# Redesigning a minibinder for a DUF6841 protein

Our target is a DUF6841 domain-containing protein from a Porticoccaceae bacterium.

Target sequence: MVLCRSKSSPIETLENFFQCFNAKDLDSLDKIWDSPCVFIIGNKTTLFDRYRNAVDFEKIVAGGWRSSSVNHSEIIFEDLATAMVQLNFSRFDIDGTEIGRYEVSHLMVNTESGWRIKILYMNNGEGMDGIT

Starting binder: SEEEEEDAQMNADEVEAMIKRLERNGKELKRIKKIFRRMIKKDPKNKKEYKRMLKLIIRAEKKLKKRYKRLKKREKKLKQ

The two are predicted to dock like this:
């Protein structure tokens, strides 16, 4: 059995997440995220059975989004089984204009298939179109 | 451990910056912990999943507190 790239580091997993999100690749996103997963955005907490249930690419694209990139990452903690990584990232439109900048934390778990993202935490949560 | 070796080699400015970072991260973990405790009651059909996630957050909080105490002790030594 071929070991998949999800056995990489937490940072490499998050890089792959942004690549797959930019490609709108729901099948890969469901493998990168753990099932179920939890989004904590401001005062709203939602459990999704699968990551694809948390995002609406038609709405995201209609709002002007074309790509996202990570500006900075910081490992809050990491051991063999869990990690928490804080990210600052930007969303861009088709012209390359920044249309949003966000600070989020991801709790990640190391599964038999490698690292997966389990929790999105965003303290100030009016902020991201297309996230249900 | 590698983290303990890093902490032992920090100068006073590095220790101060890391302590402030750990305090911020600890507040974040405490808030997430409270949220999952609340969700166990508010959304009991998913109670098993929230309890599993709460255990992960509690473990992370313990590790962060251990590092915080170690750096507070080093801060005190560096002020002497």
């Amino acid at each position: 059995m071929v070991l998949c790239r999800s056995k990489s580091s937490p940072i490499e997993t998050l890089e792959n997440f942004f690549q797959c999100f930019n490609a709108k690749d729901l099948d890969s996103l469901d493998k990168i995220w753990d099932s179920p997963c939890v989004f904590i955005i401001g005062n709203k907490t939602t459990l999704f059975d699968r990551y694809r249930n948390a995002v609406d690419f038609e709405k995201i694209v209609a709002g002007g989004w074309r790509s996202s990139s990570v500006n900075h990452s910081e490992i809050i903690f990491e051991d063999l089984a869990t990690a928490m990584v804080q990210l600052n990232f930007s969303r861009f439109d088709i012209d390359g204009t920044e249309i949003g900048r966000y600070e989020v934390s991801h709790l990640m778990v190391n599964t038999e298939s490698g690292w997966r993202i389990k929790i999105l935490y965003m303290n100030n949560g009016e902020g991201m179109d297309g996230i249900t | 451990s590698e983290e303990e070796e890093e902490d032992a080699q920090m100068n006073a400015d590095e220790v101060e910056a890391m302590i402030k970072r750990l305090e911020r991260n600890g507040k974040e973990l405490k808030r997430i912990k409270k949220i999952f405790r609340r969700m166990i009651k508010k959304d009991p059909k998913n109670k098993k999943e929230y309890k599993r996630m709460l255990k992960l957050i509690i473990r992370a909080e313990k590790k962060l507190k251990k590092r915080y105490k170690r750096l507070k002790k080093r801060e005190k030594k560096l002020k002497q």

Every structure and effect we discuss is computed, by comparing predicted interfaces, and none is measured.

## M53A

For M53A, predicted binding to the target is much lower. In the parent sequence, M53 on binder helix 3 lies against target V38, K118 and I119. With alanine, the model cannot place the binder reliably, so this parent seems to depend on the larger side chain.

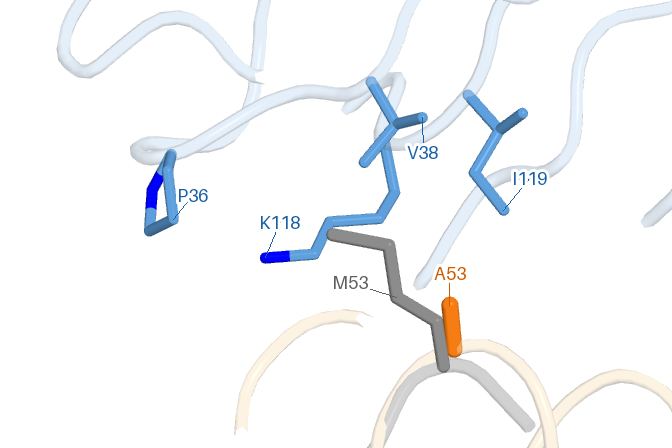
M53A near target V38, K118 and I119, with the old side chain gray, the new one orange and target residues blue. Dashes in these pictures mark polar contacts in a single prediction; a bond that most other predictions lack is treated as absent in the text.

## M53S

M53S is likely to be very detrimental to binding. Serine only grazes the target residues that methionine covers. Being small and polar, it probably leaves this largely hydrophobic patch underfilled.

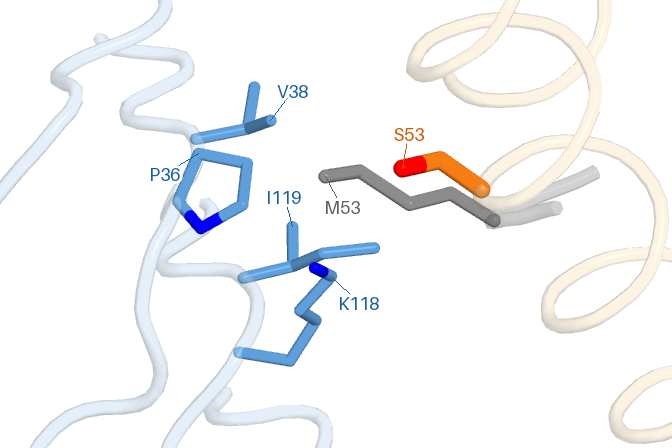
M53S near target V38, K118 and I119.

## N25D+R59K

When we assess N25D+R59K, it is predicted to bind far less strongly than the parent sequence. On helix 2, aspartate still rests on target I76. On helix 3, lysine fails to keep arginine's salt bridge to target D79. The binder shifts, and its K63 stops packing against D79. Either the new charge beside I76 or the lost bridge could be responsible.

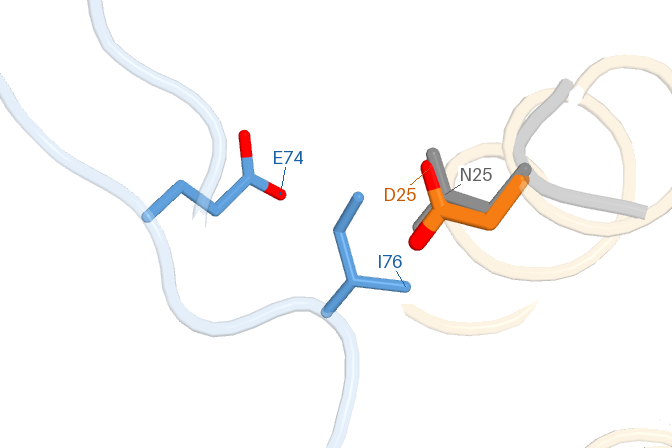
N25D near target E74 and I76.

## I35K

Predicted affinity following I35K decreases sharply. Binder I35, on helix 2, covers target I40 and T45. Lysine keeps I40 and hydrogen-bonds to the target's G42 backbone, but gives up T45. Meanwhile, binder I57 replaces M53 against target I119. The new bond appears to be a poor trade for branched, nonpolar packing.

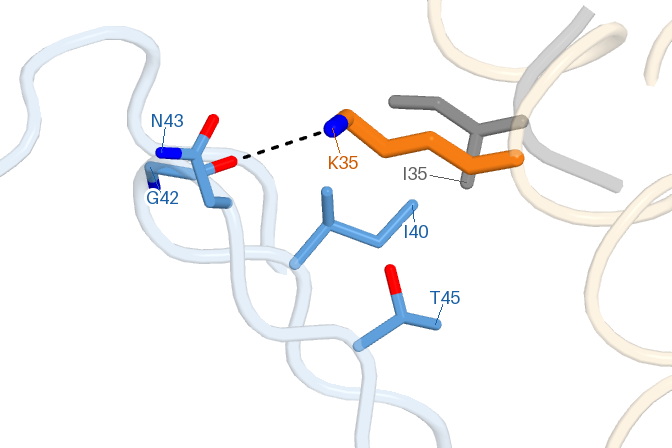
I35K near target I40, G42 and T45.

## Y50F

With Y50F in place, the target is predicted to be engaged far worse. Both rings pack from helix 3 against target L47, and only the hydroxyl is removed. The contacts do not explain this drop.

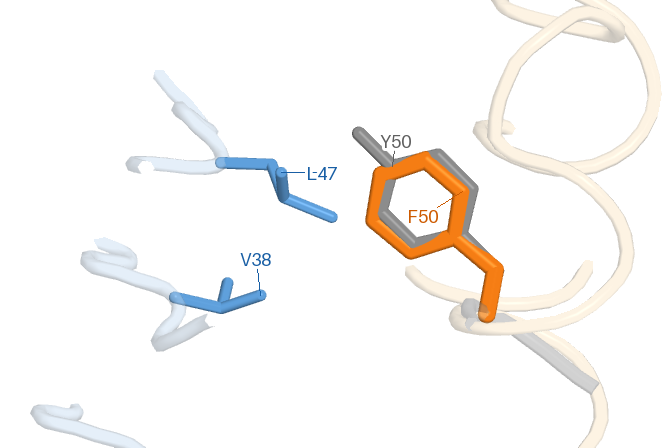
Y50F near target V38 and L47.

## I32F

The I32F variant is expected to bind much worse. Binder I32, on helix 2, sits against target I40 and Y121, and phenylalanine yields no dependable complex. The rigid ring may be too bulky here.

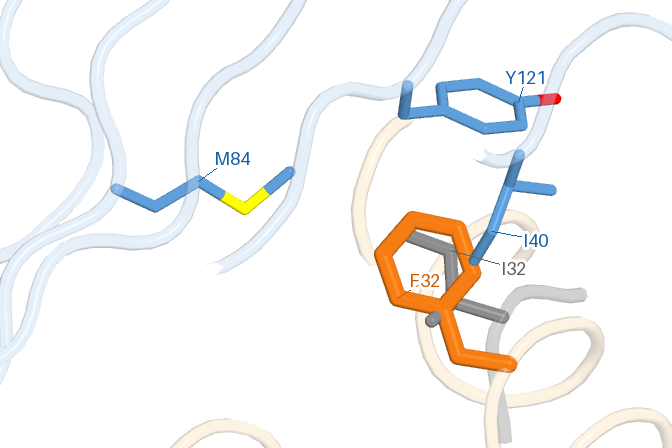
I32F near target I40, M84 and Y121.

## I35R

For I35R, predicted binding is lower. Arginine packs against target I40 and N43, and hydrogen-bonds to T45 and the G42 backbone, while binder R31 loses its bond to target Y121. These polar contacts may explain why it fares less badly than lysine, yet isoleucine still beats both.

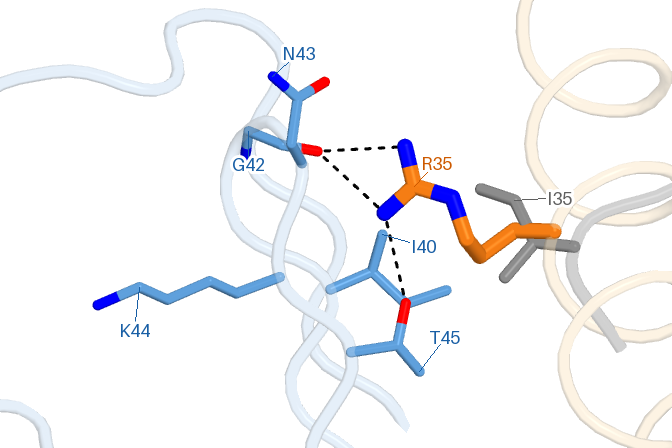
I35R near target I40, G42, N43 and T45.

## L29S+N46D

L29S+N46D is likely to harm binding severely. In the parent sequence, L29 on helix 2 meets target M84, and N46, in the loop after that helix, meets target L47. The variant cannot be docked with confidence. Both mutations increase polarity beside hydrophobic residues, and we cannot separate their effects.

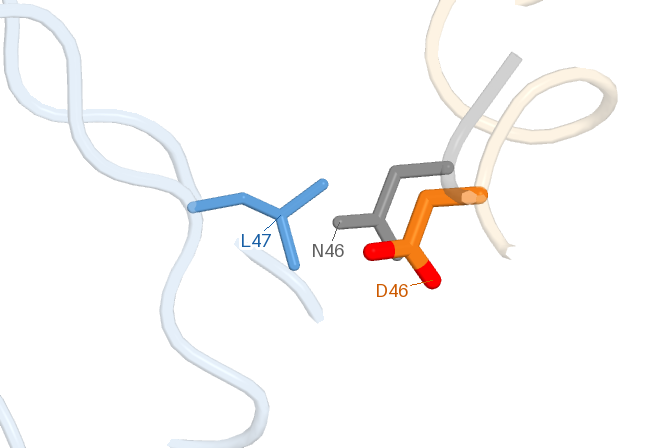
N46D near target L47.

## E49Q

E49Q is predicted to bind far less strongly than the parent sequence. Binder E49, early in helix 3, touches target P36 and L47. Glutamine keeps the shape and drops the charge, and the model finds no reliable arrangement. The charge may matter, although no salt bridge to the target explains why.

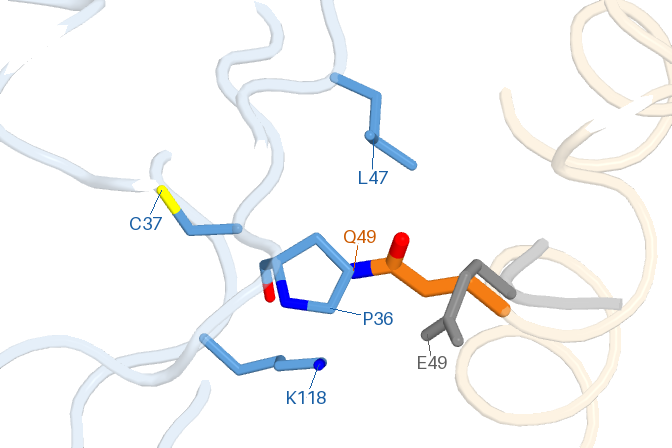
E49Q, laid onto the parent's pose, near target P36, L47 and K118.

## E28N

Predicted affinity following E28N increases. On helix 2, glutamate hydrogen-bonds to target S105 and leans on Y121. Asparagine keeps that packing and bonds to Y121 instead. A shorter, neutral group may suit this uncharged surface, and the gain comes despite binder E6 approaching the like-charged target E74. This design becomes our parent sequence.

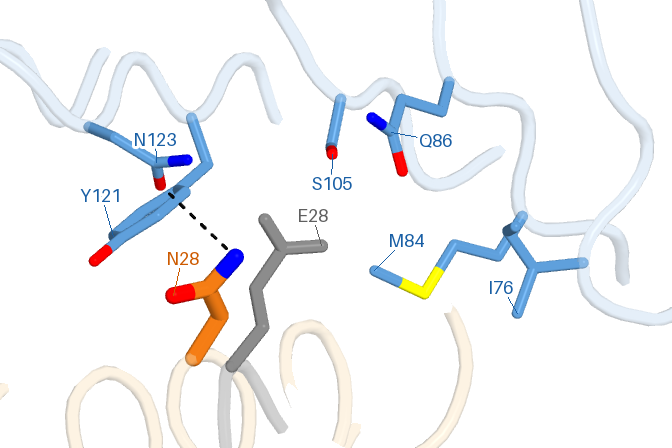
E28N near target Q86, S105 and Y121.

## E49D

With E49D in place, the target is predicted to be engaged about as well as by the parent sequence. Glutamate now touches only target P36, while aspartate touches P36 and L47. That fits a role for the negative charge, though glutamine was tried in a different parent. We keep E49.

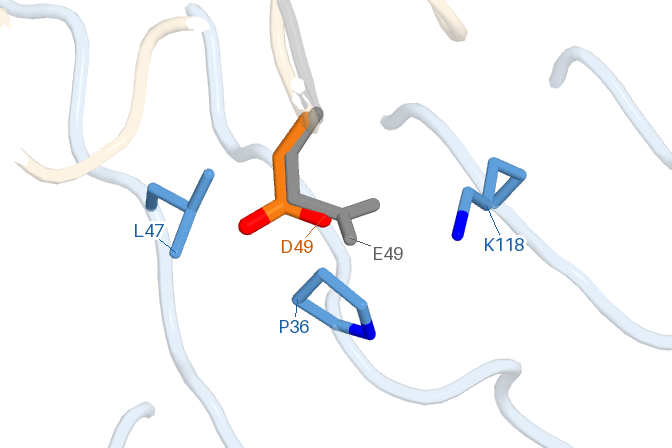
E49D near target P36, L47 and K118.

## I32F on the E28N background

The I32F variant is expected to bind worse than this parent too. This time the ring does settle against target I40 and Y121, the same partners isoleucine has. Presumably it fits them less well.

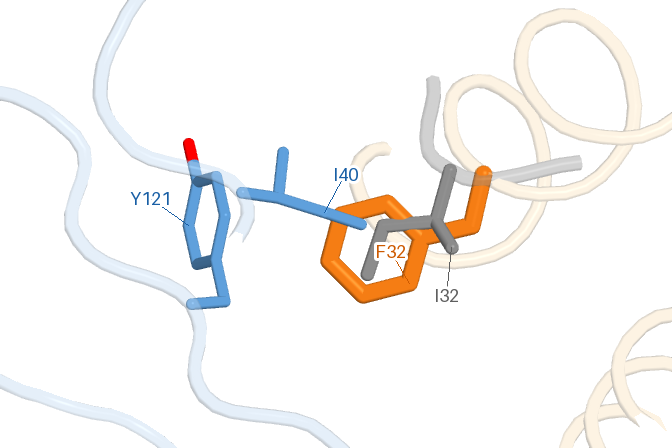
I32F near target I40 and Y121.

## N25A

For N25A, predicted binding is higher. Asparagine here contacts target I76 and M84 and hydrogen-bonds to Q86. Alanine gives up the bond but keeps the packing, and binder L22 now reaches I76. Binder R31 also trades the target's G42 backbone for N123. A small nonpolar residue may let helix 2 settle better on this hydrophobic patch. We carry N25A forward with E28N.

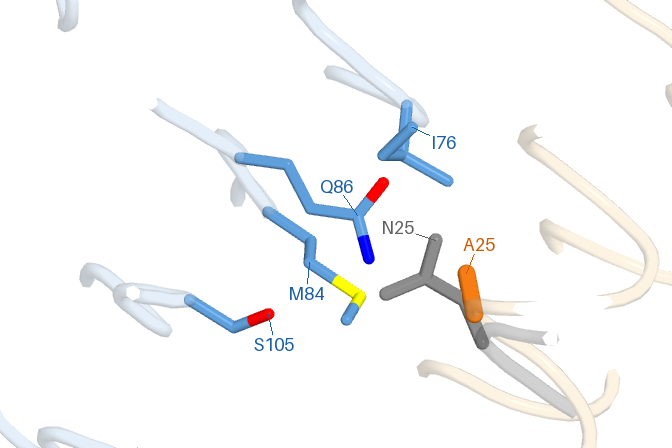
N25A near target I76, M84 and Q86.

## L56A

L56A is likely to be detrimental to binding. From helix 3, leucine reaches target T82 and V109, whereas alanine just brushes L107. Binder M53 loses target C37, and R31 swings back from N123 to G42. The missing hydrophobic bulk probably accounts for the decline.

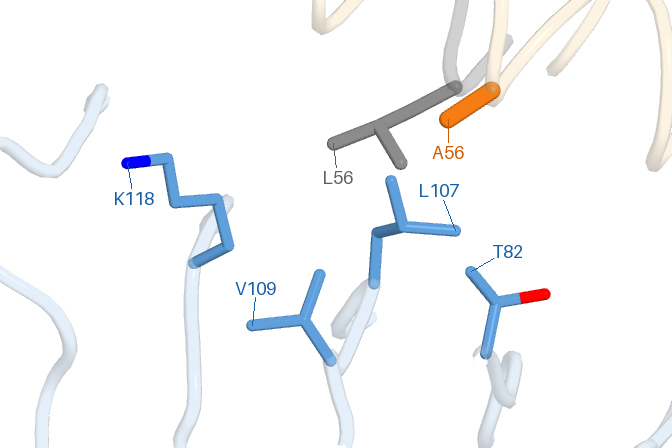
L56A near target T82, L107 and V109.

## R21I+M53A

R21I+M53A is predicted to bind more strongly than the parent sequence. On helix 2, isoleucine keeps arginine's packing against target E74, without the salt bridge. A53 scarcely reaches target I119, but binder Y50 picks up V38 and L56 picks up K118, both former partners of M53. Elsewhere, binder A25 leaves target M84, and R31 releases N123.

Remember that M53A alone did badly in the starting binder. Neighbors may now be covering for it, but the parent has changed too, so neither mutation gets individual credit. Both join our parent sequence.

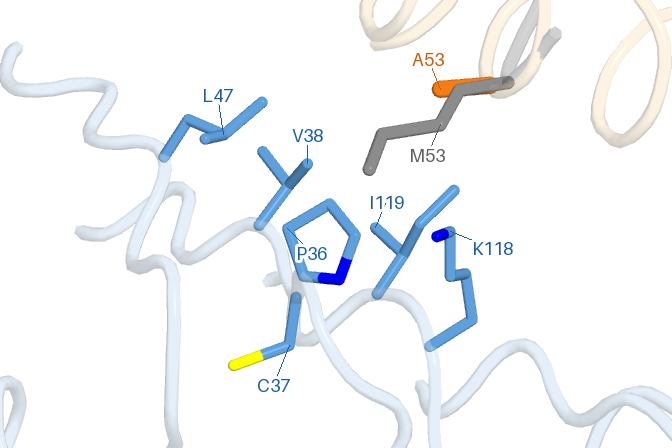
M53A near target V38, K118 and I119.

## R67Y

Predicted affinity following R67Y decreases. Arginine, on helix 3, hydrogen-bonds to the backbone of target I75 and I76, while tyrosine only skims I76. Binder E3 also loses the target's E78 backbone, and Y50 loses V38. Arginine's flexible reach and hydrogen-bond donors seem better matched to this stretch of strand.

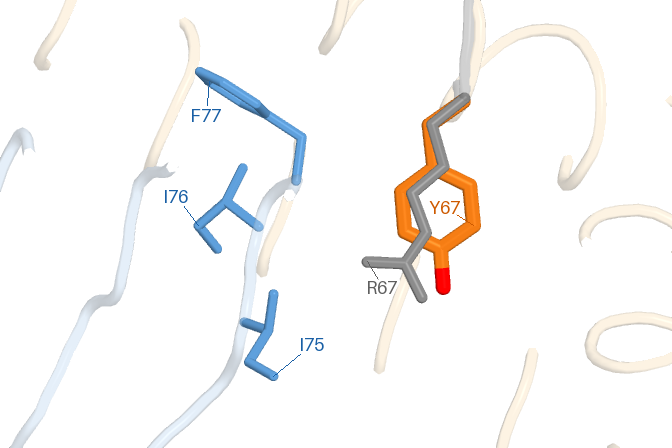
R67Y near target I75, I76 and F77.

## M39Q+A60N

With M39Q+A60N in place, the target is predicted to be engaged worse. Residue 39 on helix 2 still meets target T45. Residue 60 on helix 3 still meets F77 and adds a hydrogen bond to T82. However, binder Y50, L56 and I57 lose target V38, K118 and L107, respectively. Asparagine may crowd helix 3, but glutamine could also contribute.

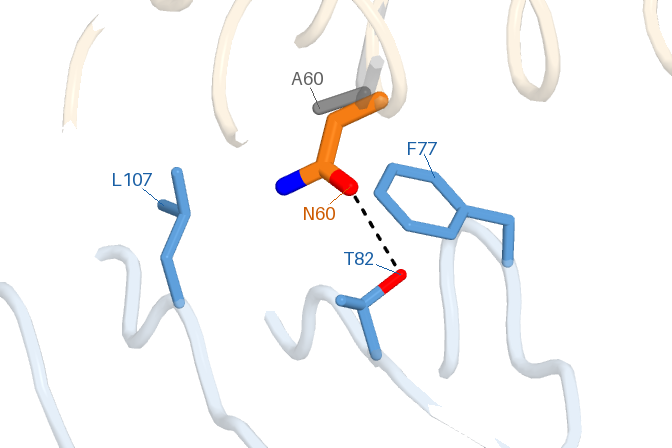
A60N near target F77, T82 and L107.

## E3I+L22D

The E3I+L22D variant is expected to bind much worse. On helix 1, E3 hydrogen-bonds to the target's E78 backbone, and on helix 2, L22 covers target I76. Neither replacement holds a stable contact. Binder I21 moves onto I76, but N28, Y50 and K63 lose target Q86, V38 and F77, respectively. Both chemical mismatches are plausible causes, so we keep the parent sequence.

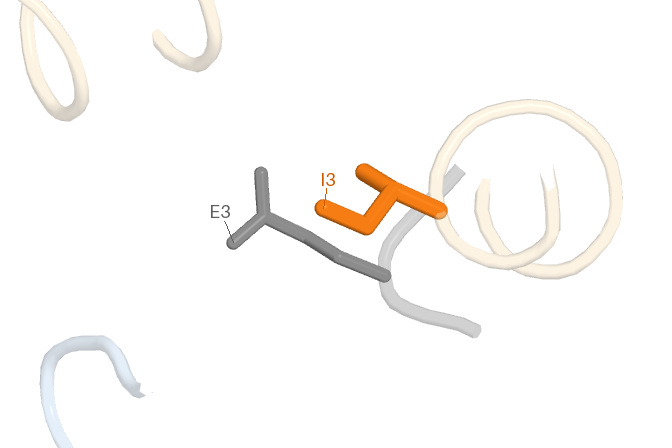
E3I, with the old binder laid onto the new pose and no target residue close enough to draw.

## What the predictions favor

Our best design carries R21I+N25A+E28N+M53A. It is predicted to bind far better than the starting binder, with a confidently modelled interface.

Final binder: SEEEEEDAQMNADEVEAMIKILERAGKNLKRIKKIFRRMIKKDPKNKKEYKRALKLIIRAEKKLKKRYKRLKKREKKLKQ

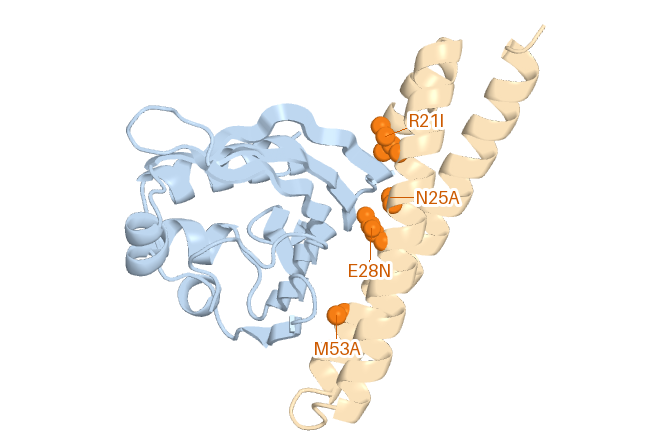
The final complex, with the target pale blue, the binder pale orange and the mutated side chains as orange spheres.

The predictions favor two helices laying nonpolar side chains across the target's strands. Keep binder I32 against target I40 and Y121, I35 against I40 and T45, and L56 against T82, L107 and V109. Binder Y50, over V38 and L47, does better as tyrosine than as phenylalanine. Binder F36 and I57 add hydrophobic contacts but were never varied, while L22, L29, M39 and A60 were tested only in paired mutations.

Near target I76, Q86 and Y121, the predictions favor small and uncharged residues: alanine at binder position 25 and asparagine at 28. Around the edges, they favor an acidic residue at 49 and arginine at 67 for the target backbone. The final design also retains salt bridges from binder R59 and K63 to target D79.

Avoid phenylalanine at 32, positive charge at 35 and alanine at 56, and do not assume that an extra hydrogen bond repays lost packing. Finally, treat position 53 in context: shrinking it is strongly disfavored in the starting binder, and alanine appears in an improved design only alongside R21I, N25A and E28N.